# A nanobody against a fungal epimerase/dehydratase domain

The site on this NAD-dependent epimerase/dehydratase domain-containing protein from Agaricomycetes poses a mixed chemical problem. Aliphatic and aromatic side chains form a nonpolar patch, while the helix along its edge presents a lysine and a glutamate one turn apart. A binder has to cover the patch and accommodate both charges.

Target sequence: MLYGRSGSILSILFKNAYEGKVAWPGTPGGRYSVVHCDDLAELYLLATEKAPLISGQIIDGANDVTESVDDLLEKLVQVSGAKGPYEYIKPSNPFEVAIGTSTLIRPYLGRTLLGWRPLKAGLIDHLEIYYNAWKASQGL

Starting nanobody: DVQLQESGGGLVQAGGSLRLSCAASGSISNFLELGWWRQAPGKEREFVARIDIFGVTTLADSVKGRFTISIDSAENTLALQMNRLKPEDTAVYYCFAWDDGEYWGQGTQVTVSS

In silico complex, binder last:
């Protein structure tokens, strides 16, 4: 999941929270790989500069630590002021099932081949900053 | 280029029901938001219903309890079930999709006679 600036998926989550609905498809206990957009942009720059070194490789951009979906939703309720607890919604289609599935991405090749290291703080610890930035971008 | 096509509009008596469908040229599950808007003659286009990638649905106050929005994955369509229709529901209904850009259908006419 991309964070830091306007991200399409994160924008939807923040919009729902602003409207008082904090929800996620699936069941409790999921984890998600996240990355700050500035760190991902650095990965693209390094990949472009060092293209011969990574030819034929898949390079994943993610923070070293995955983040708990339960902790994300709990923090989002807190920072958004949404009423009531967050909810898990039963998936109704294969796409919602995919969203609710835990993602565990290993950013090892970017680190070892390109010297890439994410430098930005994690999503949950600074969620209020990103939520307020989203609100400002919407004129709210 | 994504194309949206509505169907299921028509003339119905007050208290009746209609089911609108919206087909997309690609997978409808690729969109972050899907929805329905409507425009009556001489009025601005207004929000009716939406469903998003988290499965959260939102309906306009004027249609709550009467309309239901859903995704039919097997048919690759967005649906709007409209029950207990009123003359004020008469409008052109537009399918809407969003994924870092807005996509609109051509619209389908719904006319509710008293």
């Amino acid at each position: 999941m991309l964070y830091g600036r306007s991200g399409s998926i994160l924008s939807i989550l923040f919009k729902n929270a602003y409207e008082g609905k904090v929800a996620w498809p699936g069941t409790p206990g999921g984890r998600y790989s996240v990355v700050h957009c500035d760190d991902l942009a650095e990965l693209y720059l390094l990949a472009t500069e060092k293209a011969p070194l990574i030819s034929g490789q898949i390079i994943d951009g993610a923070n070293d630590v995955t983040e708990s979906v339960d902790d994300l939703l709990e923090k989002l309720v807190q920072v958004s002021g949404a009423k009531g607890p967050y909810e898990y919604i039963k998936p109704s289609n294969p796409f919602e099932v995919a969203i609710g599935t835990s993602t565990l991405i290993r950013p090892y090749l970017g680190r070892t081949l390109l010297g890439w290291r994410p430098l930005k703080a994690g999503l949950i610890d600074h969620l209020e900053i990103y939520y307020n930035a989203w609100k400002a971008s919407q004129g709210l | 280029d994504v194309q949206l096509q509505e169907s299921g509009g028509g003339l119905v008596q007050a208290g009746g029901s209609l089911r609108l469908s919206c087909a997309a040229s690609g997978s409808i599950s690729n969109f972050l938001e899907l929805g329905w808007w409507r425009q009556a003659p001489g009025k601005e286009r207004e929000f009716v219903a939406r469903i998003d990638i988290f499965g959260v649905t939102t309906l306009a106050d004027s249609v709550k309890g009467r309309f239901t929005i859903s995704i039919d994955s097997a048919e690759n369509t967005l649906a709007l079930q409209m029950n207990r229709l009123k003359p004020e529901d008469t409008a052109v209904y537009y399918c809407f999709a969003w994924d870092d850009g807005e996509y609109w259908g051509q619209g389908t006419q719904v006319t509710v006679s008293s």

Every structure and outcome here comes from computation, with nothing measured in a lab. Numbering runs sequentially along each chain and follows no antibody scheme.

At the start, the binder's CDR2 places F54 among target I9, I12, L13, W24, P25 and I99. Binder E33 and R50 form salt bridges with target K15 and E19 respectively. All replacements are in the nanobody, and each design is built on and compared with the reference, the best design so far.

## The edges of the interface

T58S leaves predicted affinity about the same. In CDR2, threonine only grazes target E19 and K21, and serine makes no lasting contact, so the lost methyl group seems to contribute little. Binder E33 also stops packing against target I12. The starting design remains the reference.

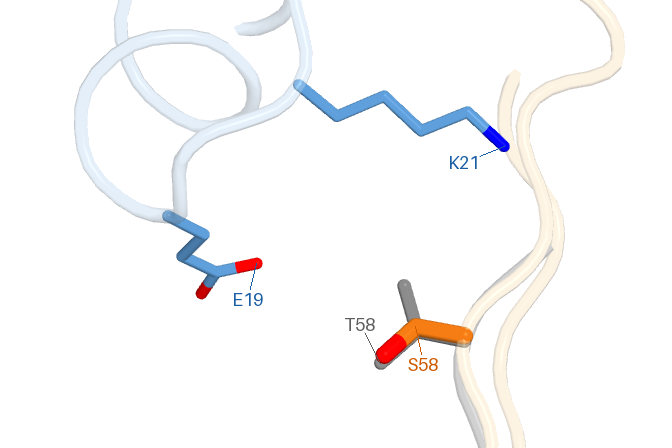
T58S near target E19 and K21, with the old side chain gray, the new one orange and target residues blue. Each close-up shows one of several predicted models, with close polar atoms joined by dashes; the description keeps to bonds found in a majority of the models.

N30G+G101R gives higher predicted affinity and becomes the reference. Neither original residue holds a steady contact. Afterwards G30 in CDR1 brushes target F95, while R101 in CDR3 stays unengaged. These contacts do not explain the gain, and neither replacement can be credited alone.

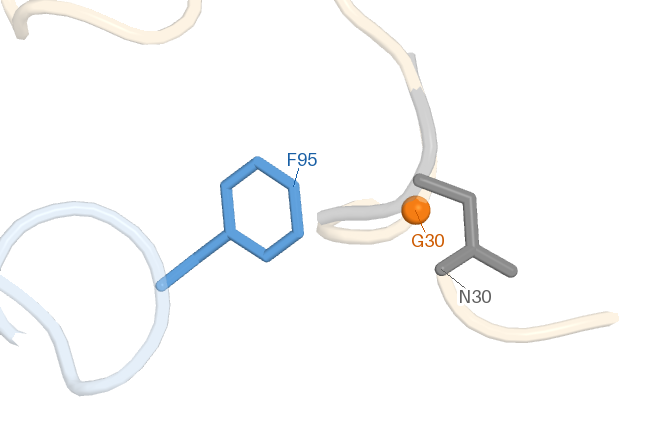
N30G beside target F95.

## The helix face and its charged pair

With F31W+L32R, the modelled interaction gets much weaker, and the reference stands. In CDR1, F31 has no steady partner, but L32 rests against target S8 and I12. The variant has no reliable binding geometry from which to read new contacts. A charge on that largely nonpolar surface is a plausible cause, though the bulkier tryptophan could also disturb the loop.

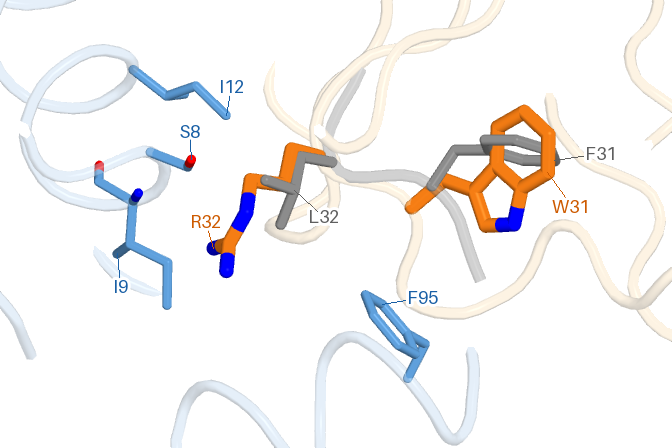
F31W+L32R overlaid on the reference pose, with target S8, I9, I12 and F95.

R50E+I53S sharply lowers predicted affinity and is dropped. In the reference, binder R50 pairs with target E19 despite lying against the like-charged K15, and binder I53 covers target F95 and I99. The variant cannot be placed with confidence. Glutamate might suit K15 but would face E19 with the same charge, and serine gives up nonpolar surface, so either CDR2 change could be responsible.

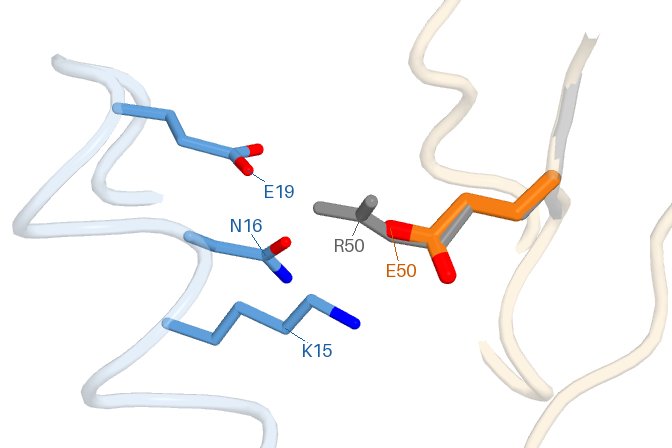
R50E overlaid on the reference pose, with target K15, N16 and E19.

L32V+D100R also makes the modelled interaction far weaker and is set aside. The residues replaced both meet target S8: L32 lies against it and I12, while D100 in CDR3 hydrogen-bonds to it. No dependable pose emerges. Valine may be too short to stand in for leucine, and arginine cannot accept a hydrogen bond as aspartate does.

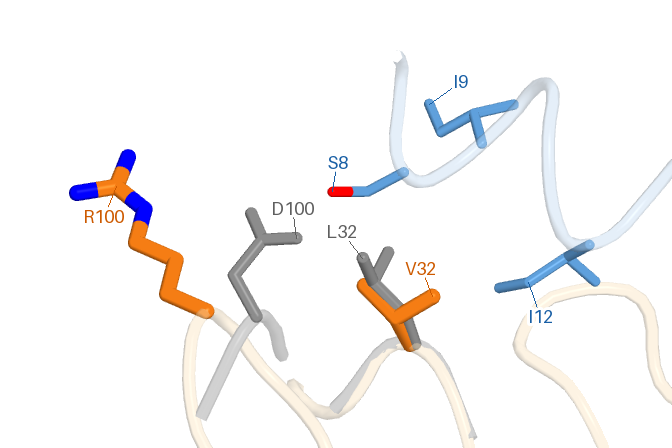
L32V+D100R overlaid on the reference pose, with target S8, I9 and I12.

S29H+T58K raises predicted affinity, and both replacements are carried forward. In CDR1, histidine keeps serine's contact with target F95 and reaches target N93 as well. Lysine turns a glancing contact at binder position 58 into a salt bridge with target E19. Since serine there changed little, length and positive charge look useful, but the histidine may account for some or all of the gain.

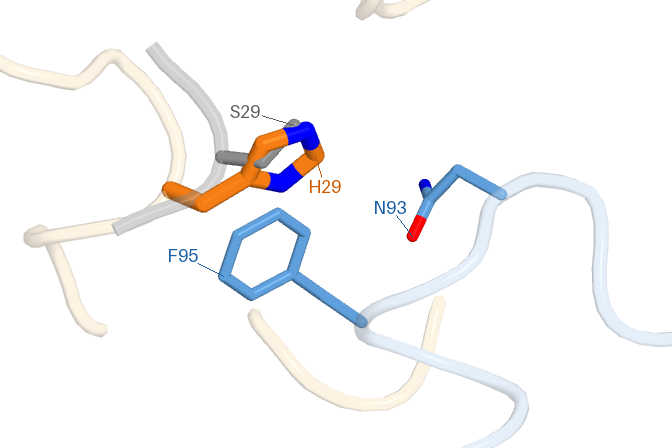
S29H with target N93 and F95.

For R50L+D100E, predicted affinity is much lower, so the reference is unchanged. Binder D100 by now only skims target G7, whereas R50 still bridges to target E19. The variant's placement is uncertain. Leucine would relieve repulsion from target K15 but forfeit the salt bridge, which seems the likelier cost, although the longer acid is not tested alone.

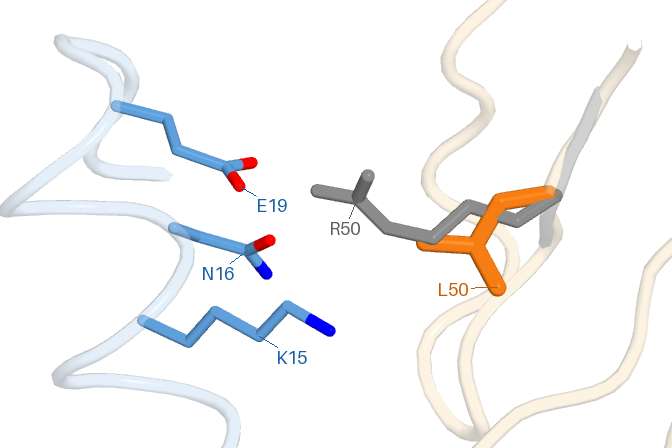
R50L overlaid on the reference pose, with target K15, N16 and E19.

## CDR2 and its neighbouring contacts

R50L+F54Y weakens the modelled interaction greatly and is not kept. It again removes the arginine facing target E19, and it adds a hydroxyl to the ring nestled among target I9, I12, L13, W24, P25 and I99. With no trustworthy pose, the two effects cannot be separated.

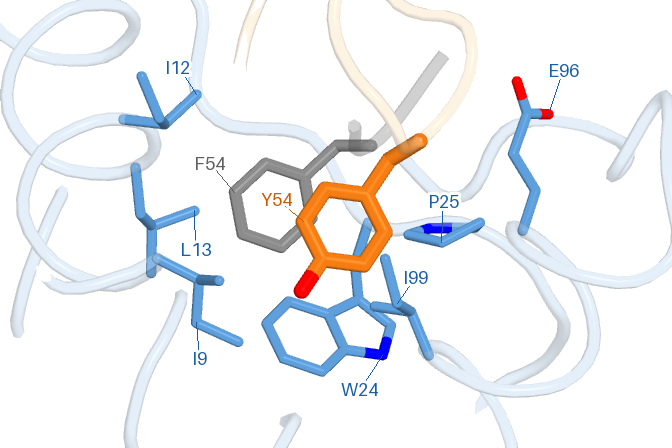
F54Y overlaid on the reference pose, with target I9, I12, L13, W24, P25, E96 and I99.

F54Q+G55S brings a large fall in predicted affinity, and the reference holds. Glutamine puts a polar amide where phenylalanine fills the nonpolar pocket, and serine replaces a glycine that lightly touches target I89 and E96. The variant finds no convincing position. Losing the ring is a reasonable explanation, though serine could also alter the turn.

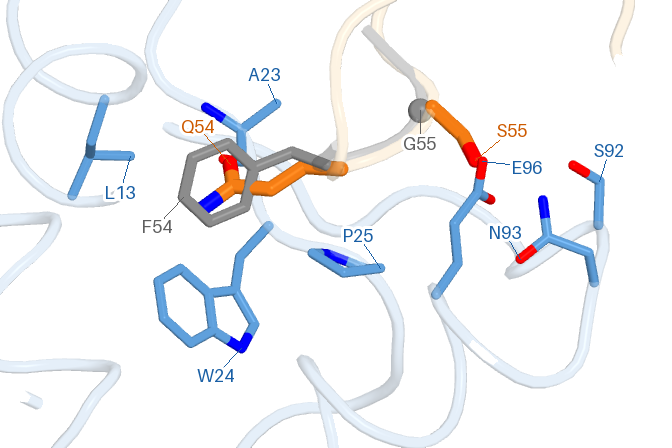
F54Q+G55S overlaid on the reference pose, with target L13, A23, W24, P25, S92, N93 and E96.

With L32I+R50K, predicted affinity is far lower, and the design is discarded. Here the contacts can be read: binder I32 keeps target I12 but loses S8, and binder K50 retains both the bridge to target E19 and the proximity to K15. Elsewhere, binder K58 loses its bridge to E19, and binder W98 leaves target I12 as binder I53 gains it. Preserving charge and hydrophobicity is not enough for this pair, which suggests that side-chain shape matters.

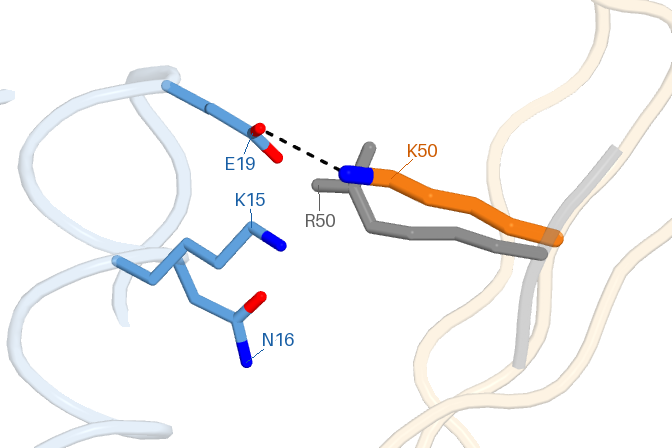
R50K with target K15, N16 and E19.

R50K+D100E makes the modelled interaction weaker, again leaving the reference in place. Binder K50 pairs with target E19, and the light touch from binder position 100 shifts from target G7 to S8. The bridge from binder K58 disappears in both R50K designs, hinting that arginine better allows two cations to share E19. The milder loss here suggests that L32I costs more than D100E.

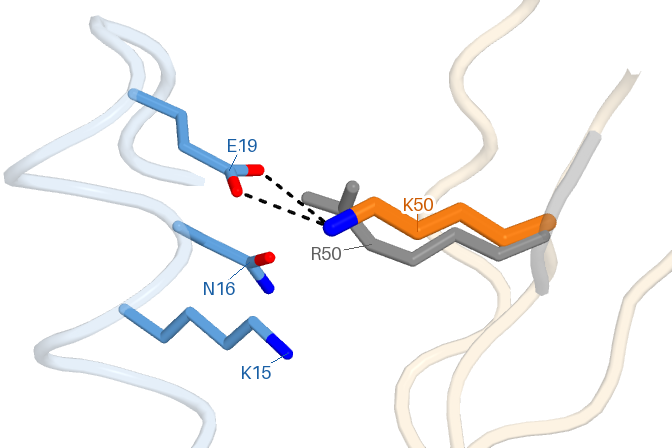
R50K beside target K15, N16 and E19.

## Around the CDR2 turn

G55P gives higher predicted affinity and becomes the reference. Where glycine only grazes target I89 and E96, proline sits against both, adding nonpolar surface and perhaps stiffening the turn. The wider interface adjusts too: binder W98 gains contact with target S8 and binder D100 hydrogen-bonds to it, while binder F54 lets go of target I9 and I99. The gain belongs to this single replacement, though it may arise partly through those shifts.

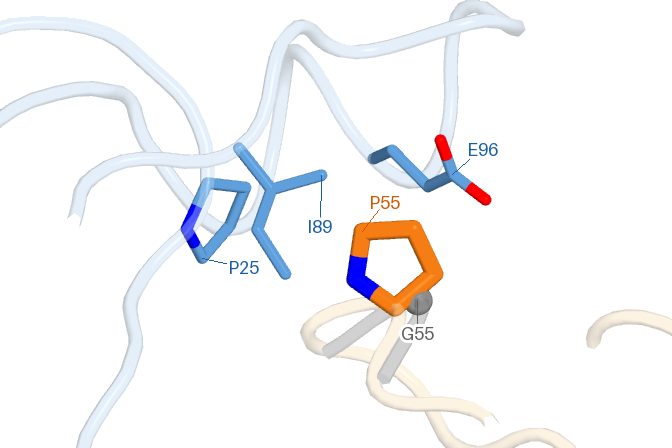
G55P with target P25, I89 and E96.

After D52N+P55Y, the modelled interaction is much weaker, so the reference keeps aspartate and proline. Binder D52 lies against target I12 and hydrogen-bonds to target N16, while P55 covers target I89 and E96. The variant's pose is unreliable. Asparagine removes a charge and changes the hydrogen-bonding pattern, and tyrosine trades a compact, rigid residue for a bulky one; either could unsettle the loop.

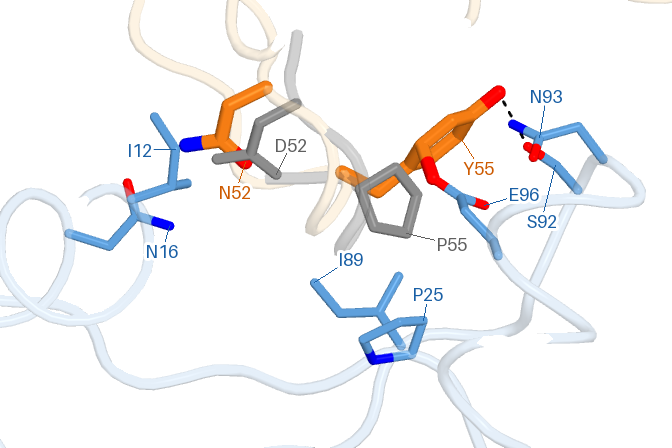
D52N+P55Y with target I12, N16, P25, I89, S92, N93 and E96.

F54K alone lowers predicted affinity steeply and is rejected. Phenylalanine in the reference contacts target I12, L13, W24 and P25, whereas the lysine variant has no well-defined placement. The pocket probably offers too little compensation for burying a charge and losing a flat ring.

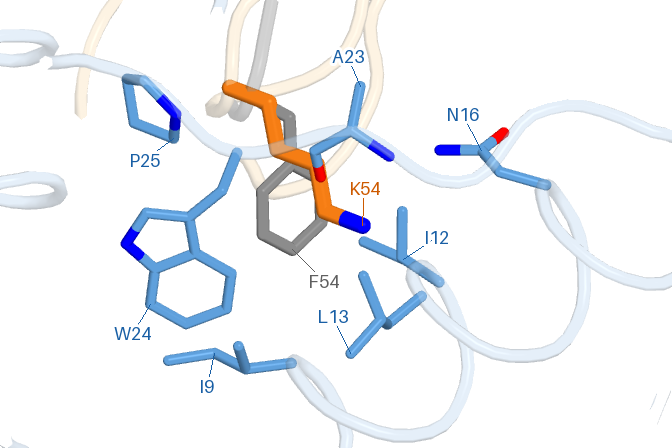
F54K overlaid on the reference pose, with target I9, I12, L13, N16, A23, W24 and P25.

R50Y+K58A leaves predicted affinity far below that of the reference, which stays. Both original side chains form salt bridges with target E19, and neither replacement can. No credible pose remains to inspect, but the result fits a need for positive charge opposite that glutamate.

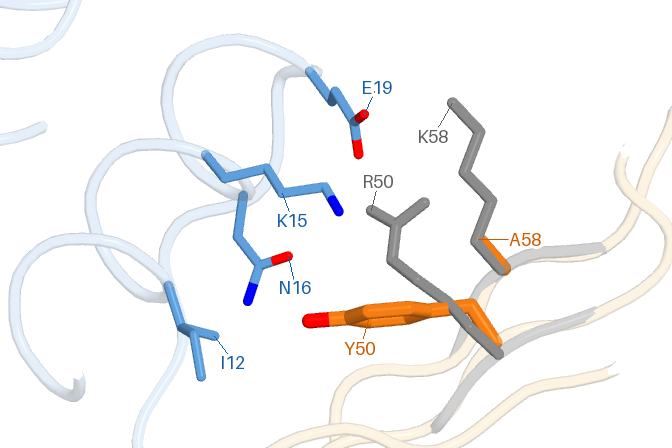
R50Y+K58A overlaid on the reference pose, with target I12, K15, N16 and E19.

With F54Y on its own, the modelled interaction gets far weaker, and phenylalanine is retained. The ring normally sits among target I12, L13, W24 and P25, and adding just a hydroxyl leaves its placement in doubt. Together with the glutamine and lysine designs, this suggests a snug pocket that tolerates polar groups poorly.

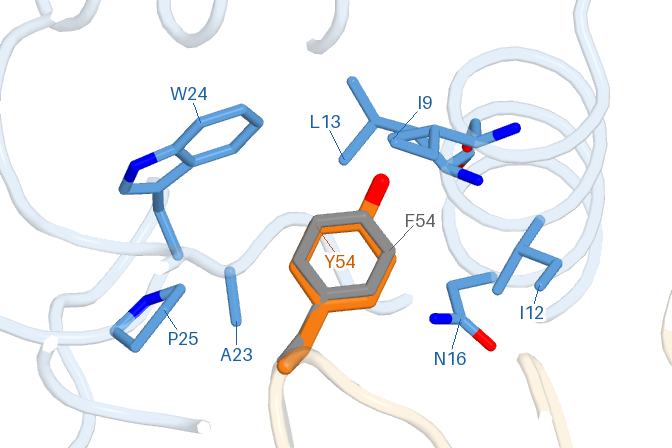
F54Y overlaid on the reference pose, with target I9, I12, L13, N16, A23, W24 and P25.

## The interface as a whole

The best design is S29H+N30G+G55P+T58K+G101R. Its predicted affinity is much higher than that of the start, although the modelled interface carries only moderate confidence.

Final nanobody: DVQLQESGGGLVQAGGSLRLSCAASGSIHGFLELGWWRQAPGKEREFVARIDIFPVTKLADSVKGRFTISIDSAENTLALQMNRLKPEDTAVYYCFAWDDREYWGQGTQVTVSS

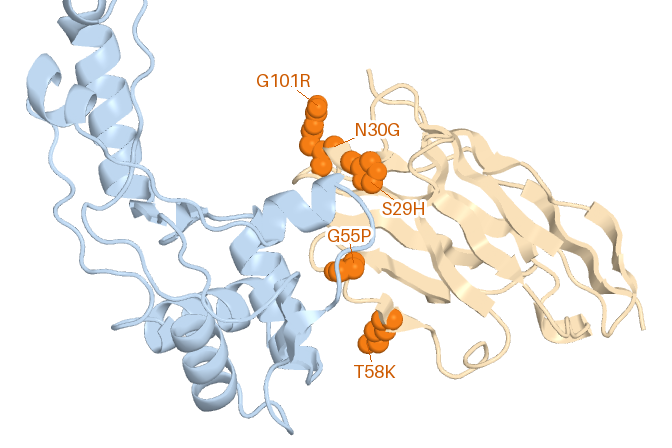
The final complex, with the target pale blue, the binder pale orange and side chains that differ from the start as orange spheres.

The predictions favor phenylalanine at binder position 54, filling the pocket of target I12, L13, W24 and P25, and proline at 55 against target I89 and E96. These preferences have the clearest support, because single replacements test them.

At the charged patch, they favor binder R50 and K58 facing target E19, with binder E33 answering target K15. Along the same helix, they favor binder L32 over target S8 and I12, and binder D52 bonded to target N16. Binder W98 and D100 also meet target S8, binder I53 now lies against target I9, and binder H29 covers target F95. These positions are either unchanged throughout or tested mostly in pairs, so their individual worth is less certain.

The predictions argue against polar or charged groups at binder position 54, even a lone hydroxyl. They also counsel caution at binder positions 32 and 50, where every design carrying a replacement has lower predicted affinity, including those with substitutes as close as isoleucine and lysine.